Researcher: The target is the cell shape determination protein CcmA from Erythrobacter: MSNPERLPTNGEFSGMARGDVLVPAGADIEISGMIGGDVIVEAGAKAHISGMVRGKVIDLGGEVRVTGMTG

The starting binder is a nanobody, numbered sequentially: QVQLVESGGGSVQAGGSLRLSCAASGQTSSIDIYGWFRQAPGKEREGVAALRVDIGKGYYADSVKGRFTVSLDNAKNTVYLQMNSLKPEDTALYYCAAVGLGGDDGTSTGEFKYWGQGTQVTVSA

Here is the predicted structure of the unmutated complex.
């Protein structure tokens, strides 16, 4: 996997991403779906992970809350 | 307990290169992720790179992607940040950070637990 998929800046991601995903600066998103790789959270992003992440969450200075499952 | 000591900072002109080092000591076998953060005056600290120890994969903030490379020398327990094509906006105090995700403390959020004291990087126009 070369580059993480960028998620939308707001709202809820309830789909499926096969690889790594990036939550960009300025985003405020809930991840309720399934992520096949790692979740990278940039500084200035807010992420609520309520779904499943097969990989790891890597917090580069955002606000992260995990109520779901991670690897 | 993990201790992190950064070195390699300094002054360089725009377009130049620097390599930062972070010597890790203590219970380093418990570390799953190393990271590099930076803080410029008047700004909040931001992560610029991270490395998953188990697979050796680096992750980068968009602002440094293609210019910075994170790596680990397991024999020396030393994490590097190779910084190329430096810009004045890269001027900051750079910190090494680490976290183990298998422990009791908030490990699922990916929040870094151990921090160095930082090394200054100054890039002049």
């Amino acid at each position: 996997m070369s580059n993480p998929e960028r998620l939308p800046t707001n709202g809820e991601f309830s789909g499926m991403a096969r690889g790594d995903v990036l939550v960009p600066a300025g985003a405020d998103i809930e991840i309720s779906g399934m992520i096949g790789g790692d979740v990278i959270v940039e500084a200035g992003a807010k992420a609520h992970i309520s779904g499943m992440v097969r990989g790891k969450v890597i917090d580069l200075g955002g606000e992260v809350r995990v109520t779901g499952m991670t690897g | 307990q993990v201790q992190l000591v950064e070195s390699g900072g300094g002054s360089v002109q725009a377009g130049g290169s620097l390599r930062l080092s972070c010597a890790a000591s203590g219970q380093t076998s418990s570390i799953d992720i190393y990271g590099w953060f930076r803080q410029a005056p008047g700004k909040e600290r931001e992560g610029v790179a991270a490395l998953r120890v188990d697979i050796g994969k680096g992750y980068y903030a968009d602002s440094v992607k293609g210019r910075f490379t994170v790596s680990l020398d397991n024999a020396k327990n030393t994490v590097y940040l190779q910084m190329n094509s430096l810009k004045p906006e890269d001027t900051a105090l750079y910190y090494c950070a680490a976290v183990g995700l298998g422990g009791d403390d908030g490990t699922s959020t990916g929040e870094f637990k151990y921090w160095g004291q930082g090394t200054q990087v100054t890039v002049s126009a």

Modeller: Every structure and binding outcome here is computed rather than measured.

Researcher: Binder R52 forms a salt bridge with target D38 and lies against K56, which L101 also touches. Binder Y59 hydrogen-bonds to D38 and contacts target D20, I40 and I58. Does R52N+Y59F+L101R strengthen, weaken or preserve binding?

Modeller: Weakens it greatly, by this estimate. No reliable pose emerges, perhaps because D38 loses both polar partners.

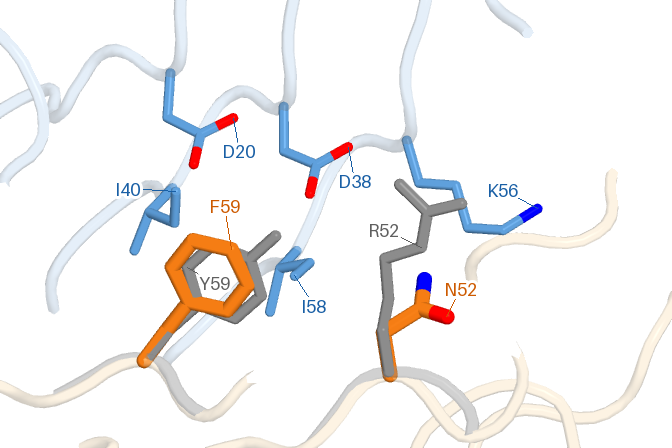
Y59F and R52N, overlaid on the earlier pose, near target D38 and K56, with old side chains gray, new ones orange and target residues blue. Only one of the repeated predictions is pictured each time, with dashes for its possible hydrogen bonds; some don't hold up in repeat predictions, and the text doesn't count them.

Researcher: Binder K57 pairs with target D20, S108 touches target V66, G110 shares a backbone hydrogen bond with target D59, and D54 has no steady partner. What's the outcome of D54I+K57G+S108D+G110D?

Modeller: A large predicted reduction, with the pose uncertain. Removing a salt bridge and adding acids near target D59 could both hurt.

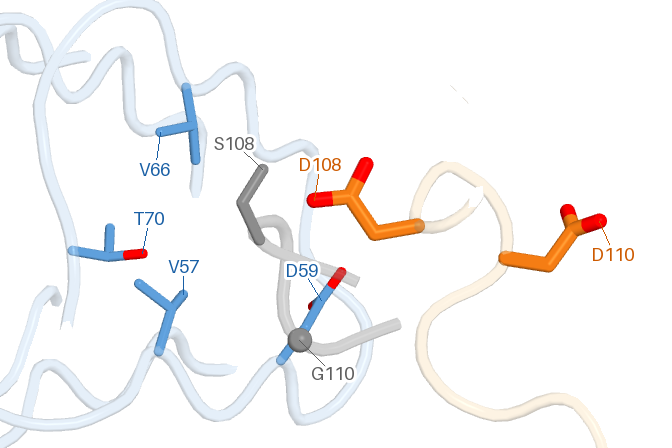
G110D and S108D, overlaid on the earlier pose, near target D59 and V66.

Researcher: Should S108W alone, at that contact with target V66, be avoided?

Modeller: Here, yes; predicted binding drops sharply. No dependable pose remains, so tryptophan may not fit these surroundings.

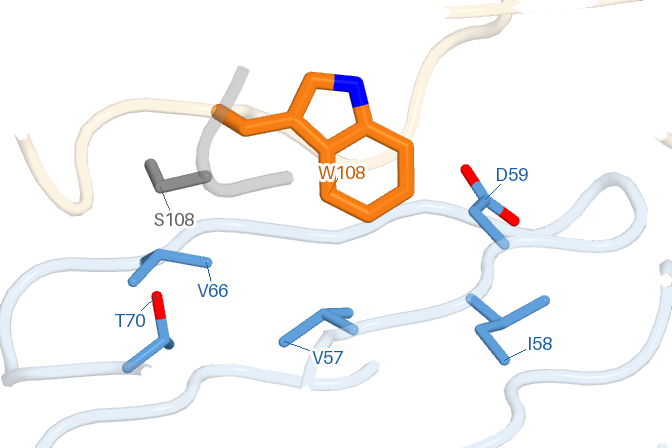
S108W near target V57 and V66.

Researcher: Binder I33 rests on target I58, Y59 on the patch around target D38, and T109 on target V64. Does I33V+Y59H+T109R outperform the working design?

Modeller: It does in the prediction, and becomes the working design. H59 keeps the D38 hydrogen bond and the D20 and I40 contacts. V33 grazes I58, while R109 brushes target V57, D59, V64 and V66. Histidine and arginine may suit these acidic neighbours, but no mutation can take sole credit.

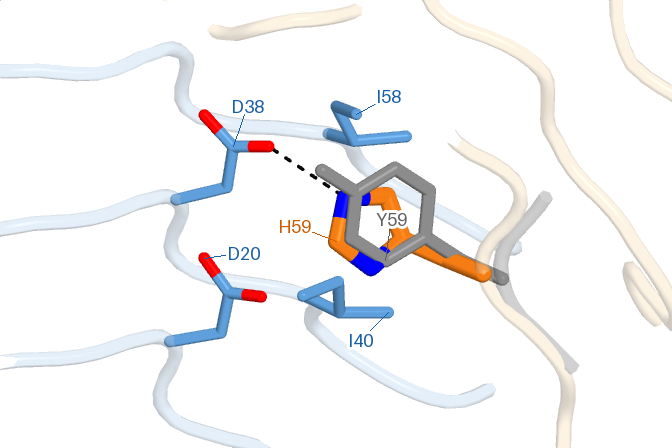
Y59H near target D20, D38 and I40.

Researcher: Binder A50 grazes target I58 and L60, R52 bridges to target D38, and G110 brushes target V57 and D59. What's your estimate for A50F+R52Y+G110T?

Modeller: Much weaker predicted binding. The pose is unresolved; plausibly the salt bridge is missed, or larger residues crowd positions 50 and 110.

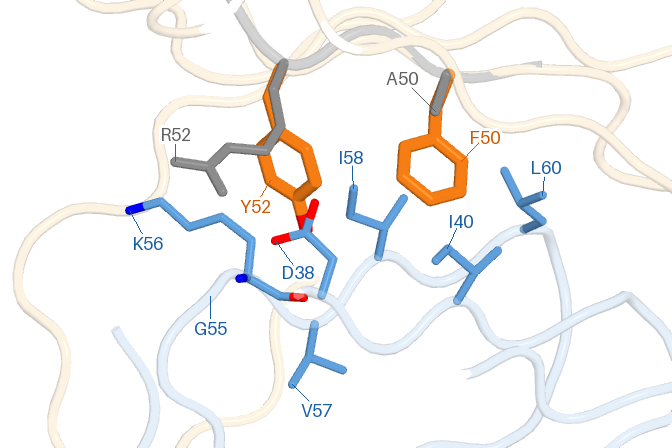
R52Y and A50F, overlaid on the earlier pose, near target D38, I58 and L60.

Researcher: Binder D104, in CDR3, has no steady target contact. What comes of D104R?

Modeller: A predicted improvement, so it joins the working design. R104 has no steady partner either, leaving the gain unexplained by contacts. A more positive binder might suit the target's acidic residues.

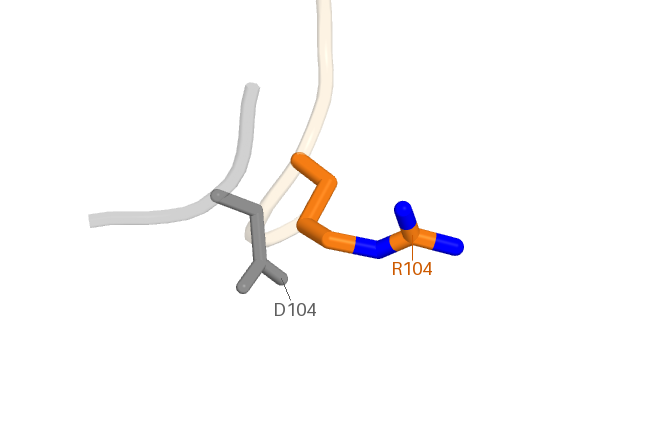
D104R, with no target residue close enough to draw.

Researcher: Binder V33 and A50 graze target I58, F112 lies against it, and H59 hydrogen-bonds to target D38. Should V33D+A50Y+H59N+F112W be avoided?

Modeller: Yes, computed binding falls steeply, without a trustworthy pose. A charge and two larger rings around hydrophobic I58 may be disruptive.

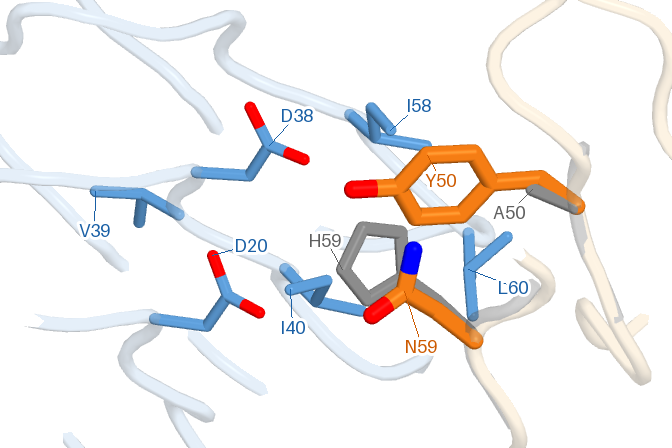
H59N and A50Y, overlaid on the earlier pose, near target D38, I58 and L60.

Researcher: Binder S108 and R109 lightly touch the area around target V66, G106 has no steady partner, and H59 holds target D38. Does H59Y+G106I+S108T+R109K beat the working design?

Modeller: No, it is predicted to underperform badly. Y59 keeps the hydrogen bond and adds target P4 and I58, K109 lies against target V64, and G110 regains its backbone bond. Binder E111 now sits near target D59, and their like charges may repel.

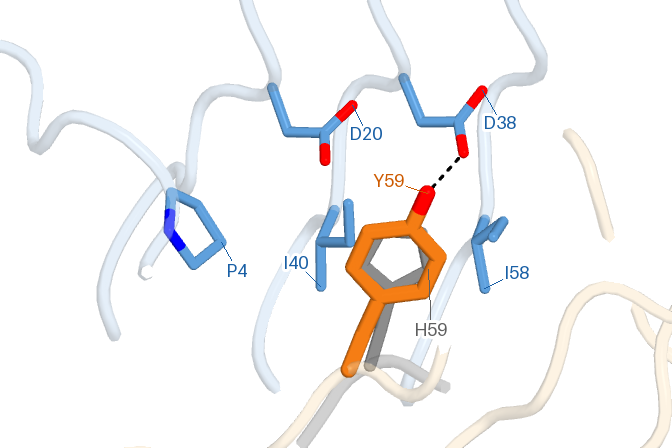
H59Y near target P4, D38 and I58.

Researcher: Binder D32 and V33 graze target K56, while R52 and H59 engage target D38. Does D32G+V33I+R52K+H59Q strengthen, weaken or preserve binding?

Modeller: Weakens it heavily, by this estimate, leaving no credible pose. Lysine keeps the charge but may not reproduce arginine's geometry, though four mutations blur the cause.

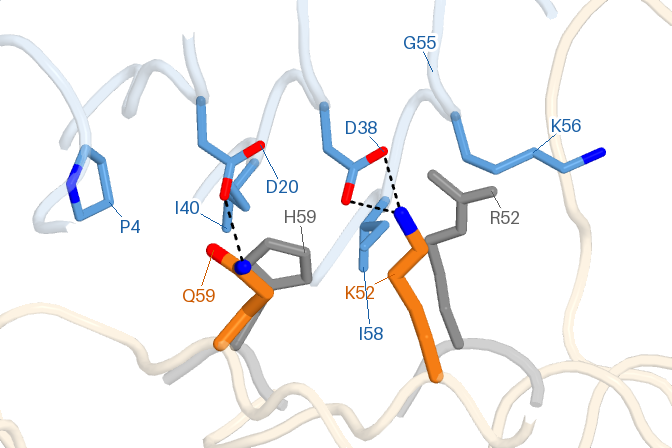
H59Q and R52K near target D38 and K56.

Researcher: With binder D32 still by target K56, H59 on target D38, and S108 and R109 near target V66, what's the outcome of D32E+H59F+S108M+R109K?

Modeller: A large computed reduction, and the placement is uncertain. Phenylalanine cannot hydrogen-bond to D38, which may contribute.

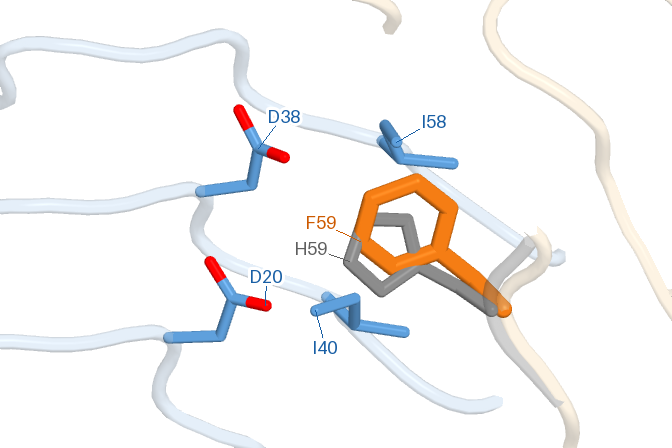
H59F near target D20, D38 and I40.

Researcher: Binder V53 and G100 lack steady contacts, and S108 grazes target V66 and T70. Should V53A+G100D+S108W be avoided?

Modeller: Not necessarily; it is predicted to be neutral, and the working design stays. W108 covers target V57, V64 and V66 and hydrogen-bonds to the V57 backbone. Binder K57 gains target D38, and L101 meets target K56. Compared with round three, tryptophan's fit seems to depend on the surrounding sequence.

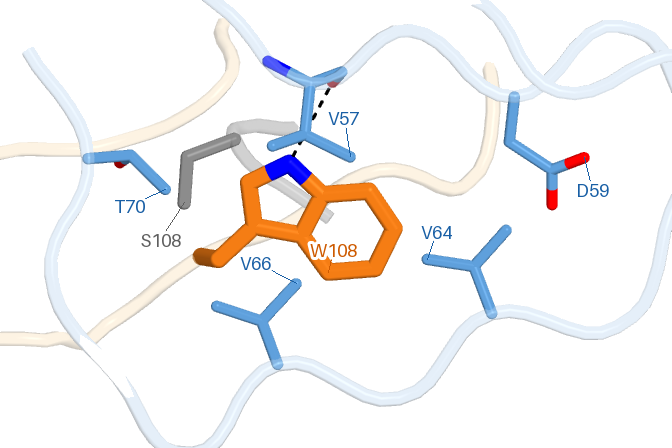
S108W near target V57, V64 and V66.

Researcher: Binder H59 bonds to target D38, while G100 and G106 have no steady partners. Does H59Y+G100D+G106I outperform the working design?

Modeller: No, it is modelled as far worse. Y59 hydrogen-bonds to target D20 and D38, and I106 reaches target G68 and M69. These added contacts don't explain the loss.

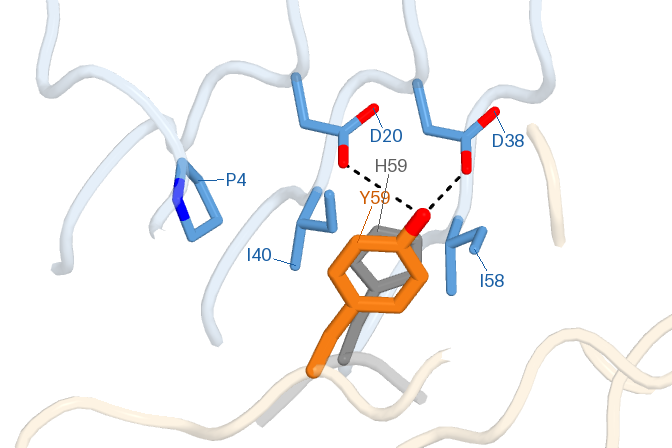
H59Y near target D20, D38 and I58.

Researcher: What's your estimate for H59Y+G100D+S108T, which changes those same positions 59 and 100 plus the light touch of S108 on target V66 and T70?

Modeller: Much weaker, as predicted binding goes. Y59 keeps its D38 bond, but T108 has no steady contact. Since G100D was tolerated in round eleven, suspicion falls on tyrosine or threonine.

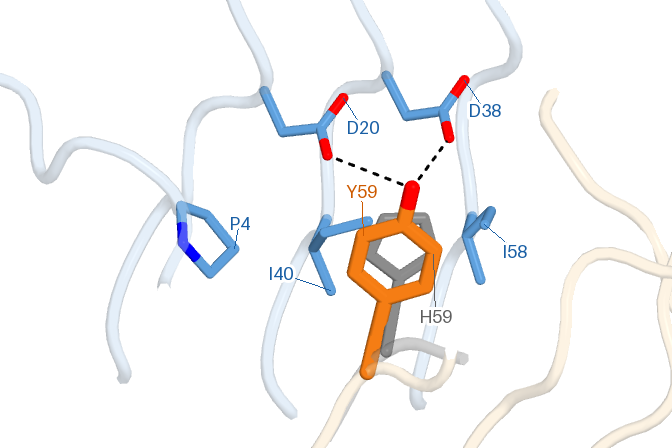
H59Y near target D38, I40 and I58.

Researcher: Binder V53, G100 and L101 lack steady contacts, and S108 grazes target V66 and T70. What comes of V53A+G100D+L101H+S108W?

Modeller: A predicted improvement, and all four carry forward. W108 lies across target V57, V64 and V66, and binder K57 adds a salt bridge to target D38. Only L101H separates this from round eleven, so it tips the balance here. H101 has no steady target contact, so its effect may be indirect.

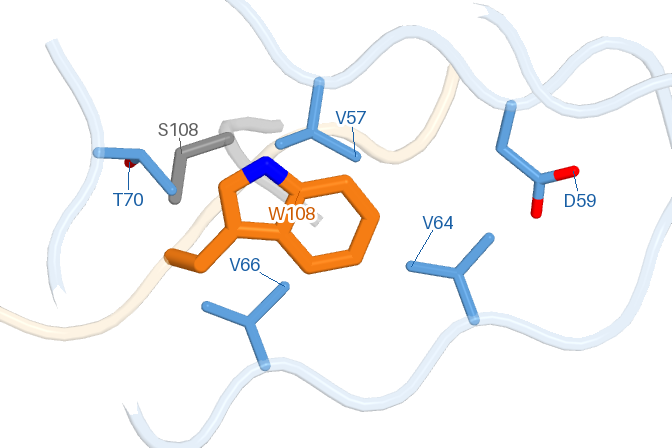
S108W near target V57, V64 and V66, with the old binder overlaid on the new pose.

Researcher: Binder D32 now forms a salt bridge with target K56, H59 holds target D38, and W108 covers the valines. Should D32W+H59Y+W108F be avoided?

Modeller: Yes, expected binding drops sharply. W32 touches K56 without pairing charges, F108 reaches only V57, and binder K57 loses D38, although Y59 still bonds to it. Lost salt bridges and reduced hydrophobic cover are plausible causes.

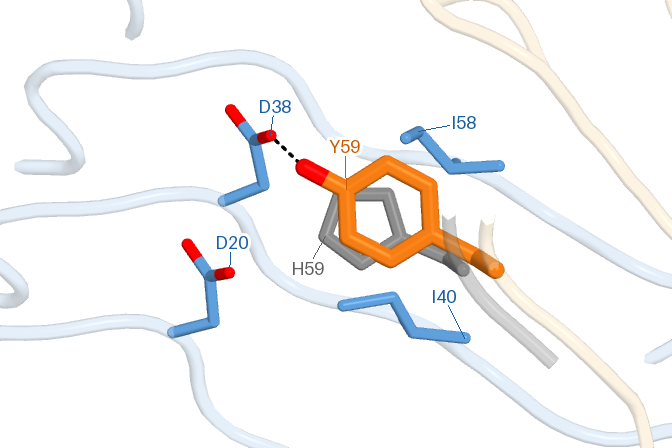
H59Y near target D20, D38 and I40.

Researcher: Binder K57 bridges to target D20 and D38, H59 contacts both, and W108 sits on the valines. Does K57R+H59R+W108G outperform the working design?

Modeller: No, the prediction is far worse. R59 takes over both salt bridges, but R57 merely brushes target M1. G108 only grazes target V66 and T70, and binder V33 loses its packing with target I58. The new bridges apparently cannot offset those losses.

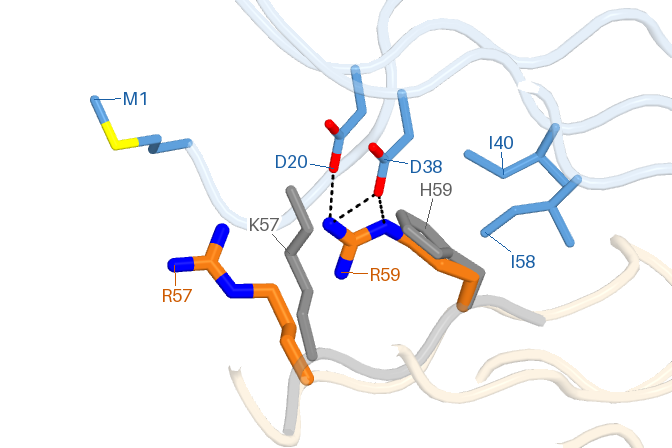
H59R and K57R near target M1, D20 and D38.

Researcher: Which design is best overall?

Modeller: Round fourteen's, carrying I33V+V53A+Y59H+G100D+L101H+D104R+S108W+T109R. It is predicted to bind far better than the start, with a confidently modelled interface: QVQLVESGGGSVQAGGSLRLSCAASGQTSSIDVYGWFRQAPGKEREGVAALRADIGKGHYADSVKGRFTVSLDNAKNTVYLQMNSLKPEDTALYYCAAVDHGGRDGTWRGEFKYWGQGTQVTVSA

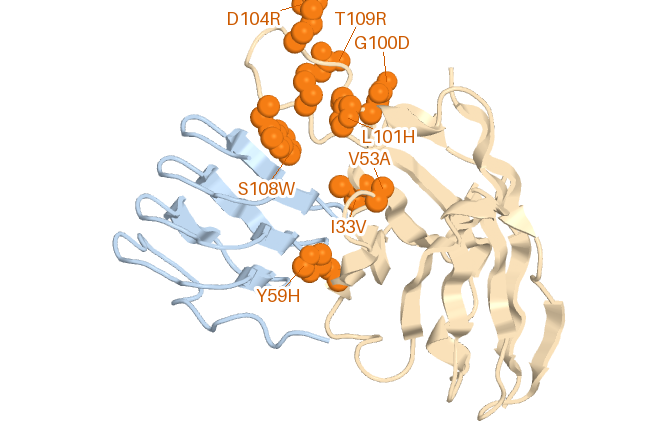
The final complex, target pale blue and binder pale orange, with side chains that differ from the start as orange spheres.

Researcher: What does this target want from a binder?

Modeller: The predictions favor complementary charges: binder R52 and K57 against target D38, K57 also against D20, and binder D32 against target K56. At binder position 59 they favor histidine, hydrogen-bonded to D38. Every replacement of that histidine fared much worse, though always alongside other mutations.

They also favor hydrophobic cover: binder V33 on target I58, framework F37 on target L60 and, given suitable surroundings, W108 across target V57, V64 and V66. Binder G47 and D62 add hydrogen bonds involving backbone atoms, to target L60 and E42 respectively. Binder H101 and R104 help without steady contacts.

The predictions discourage replacing R52 or K57, enlarging A50 or G110, and shrinking W108, although that evidence comes from combined mutations. Extra contacts alone are no assurance of better predicted binding.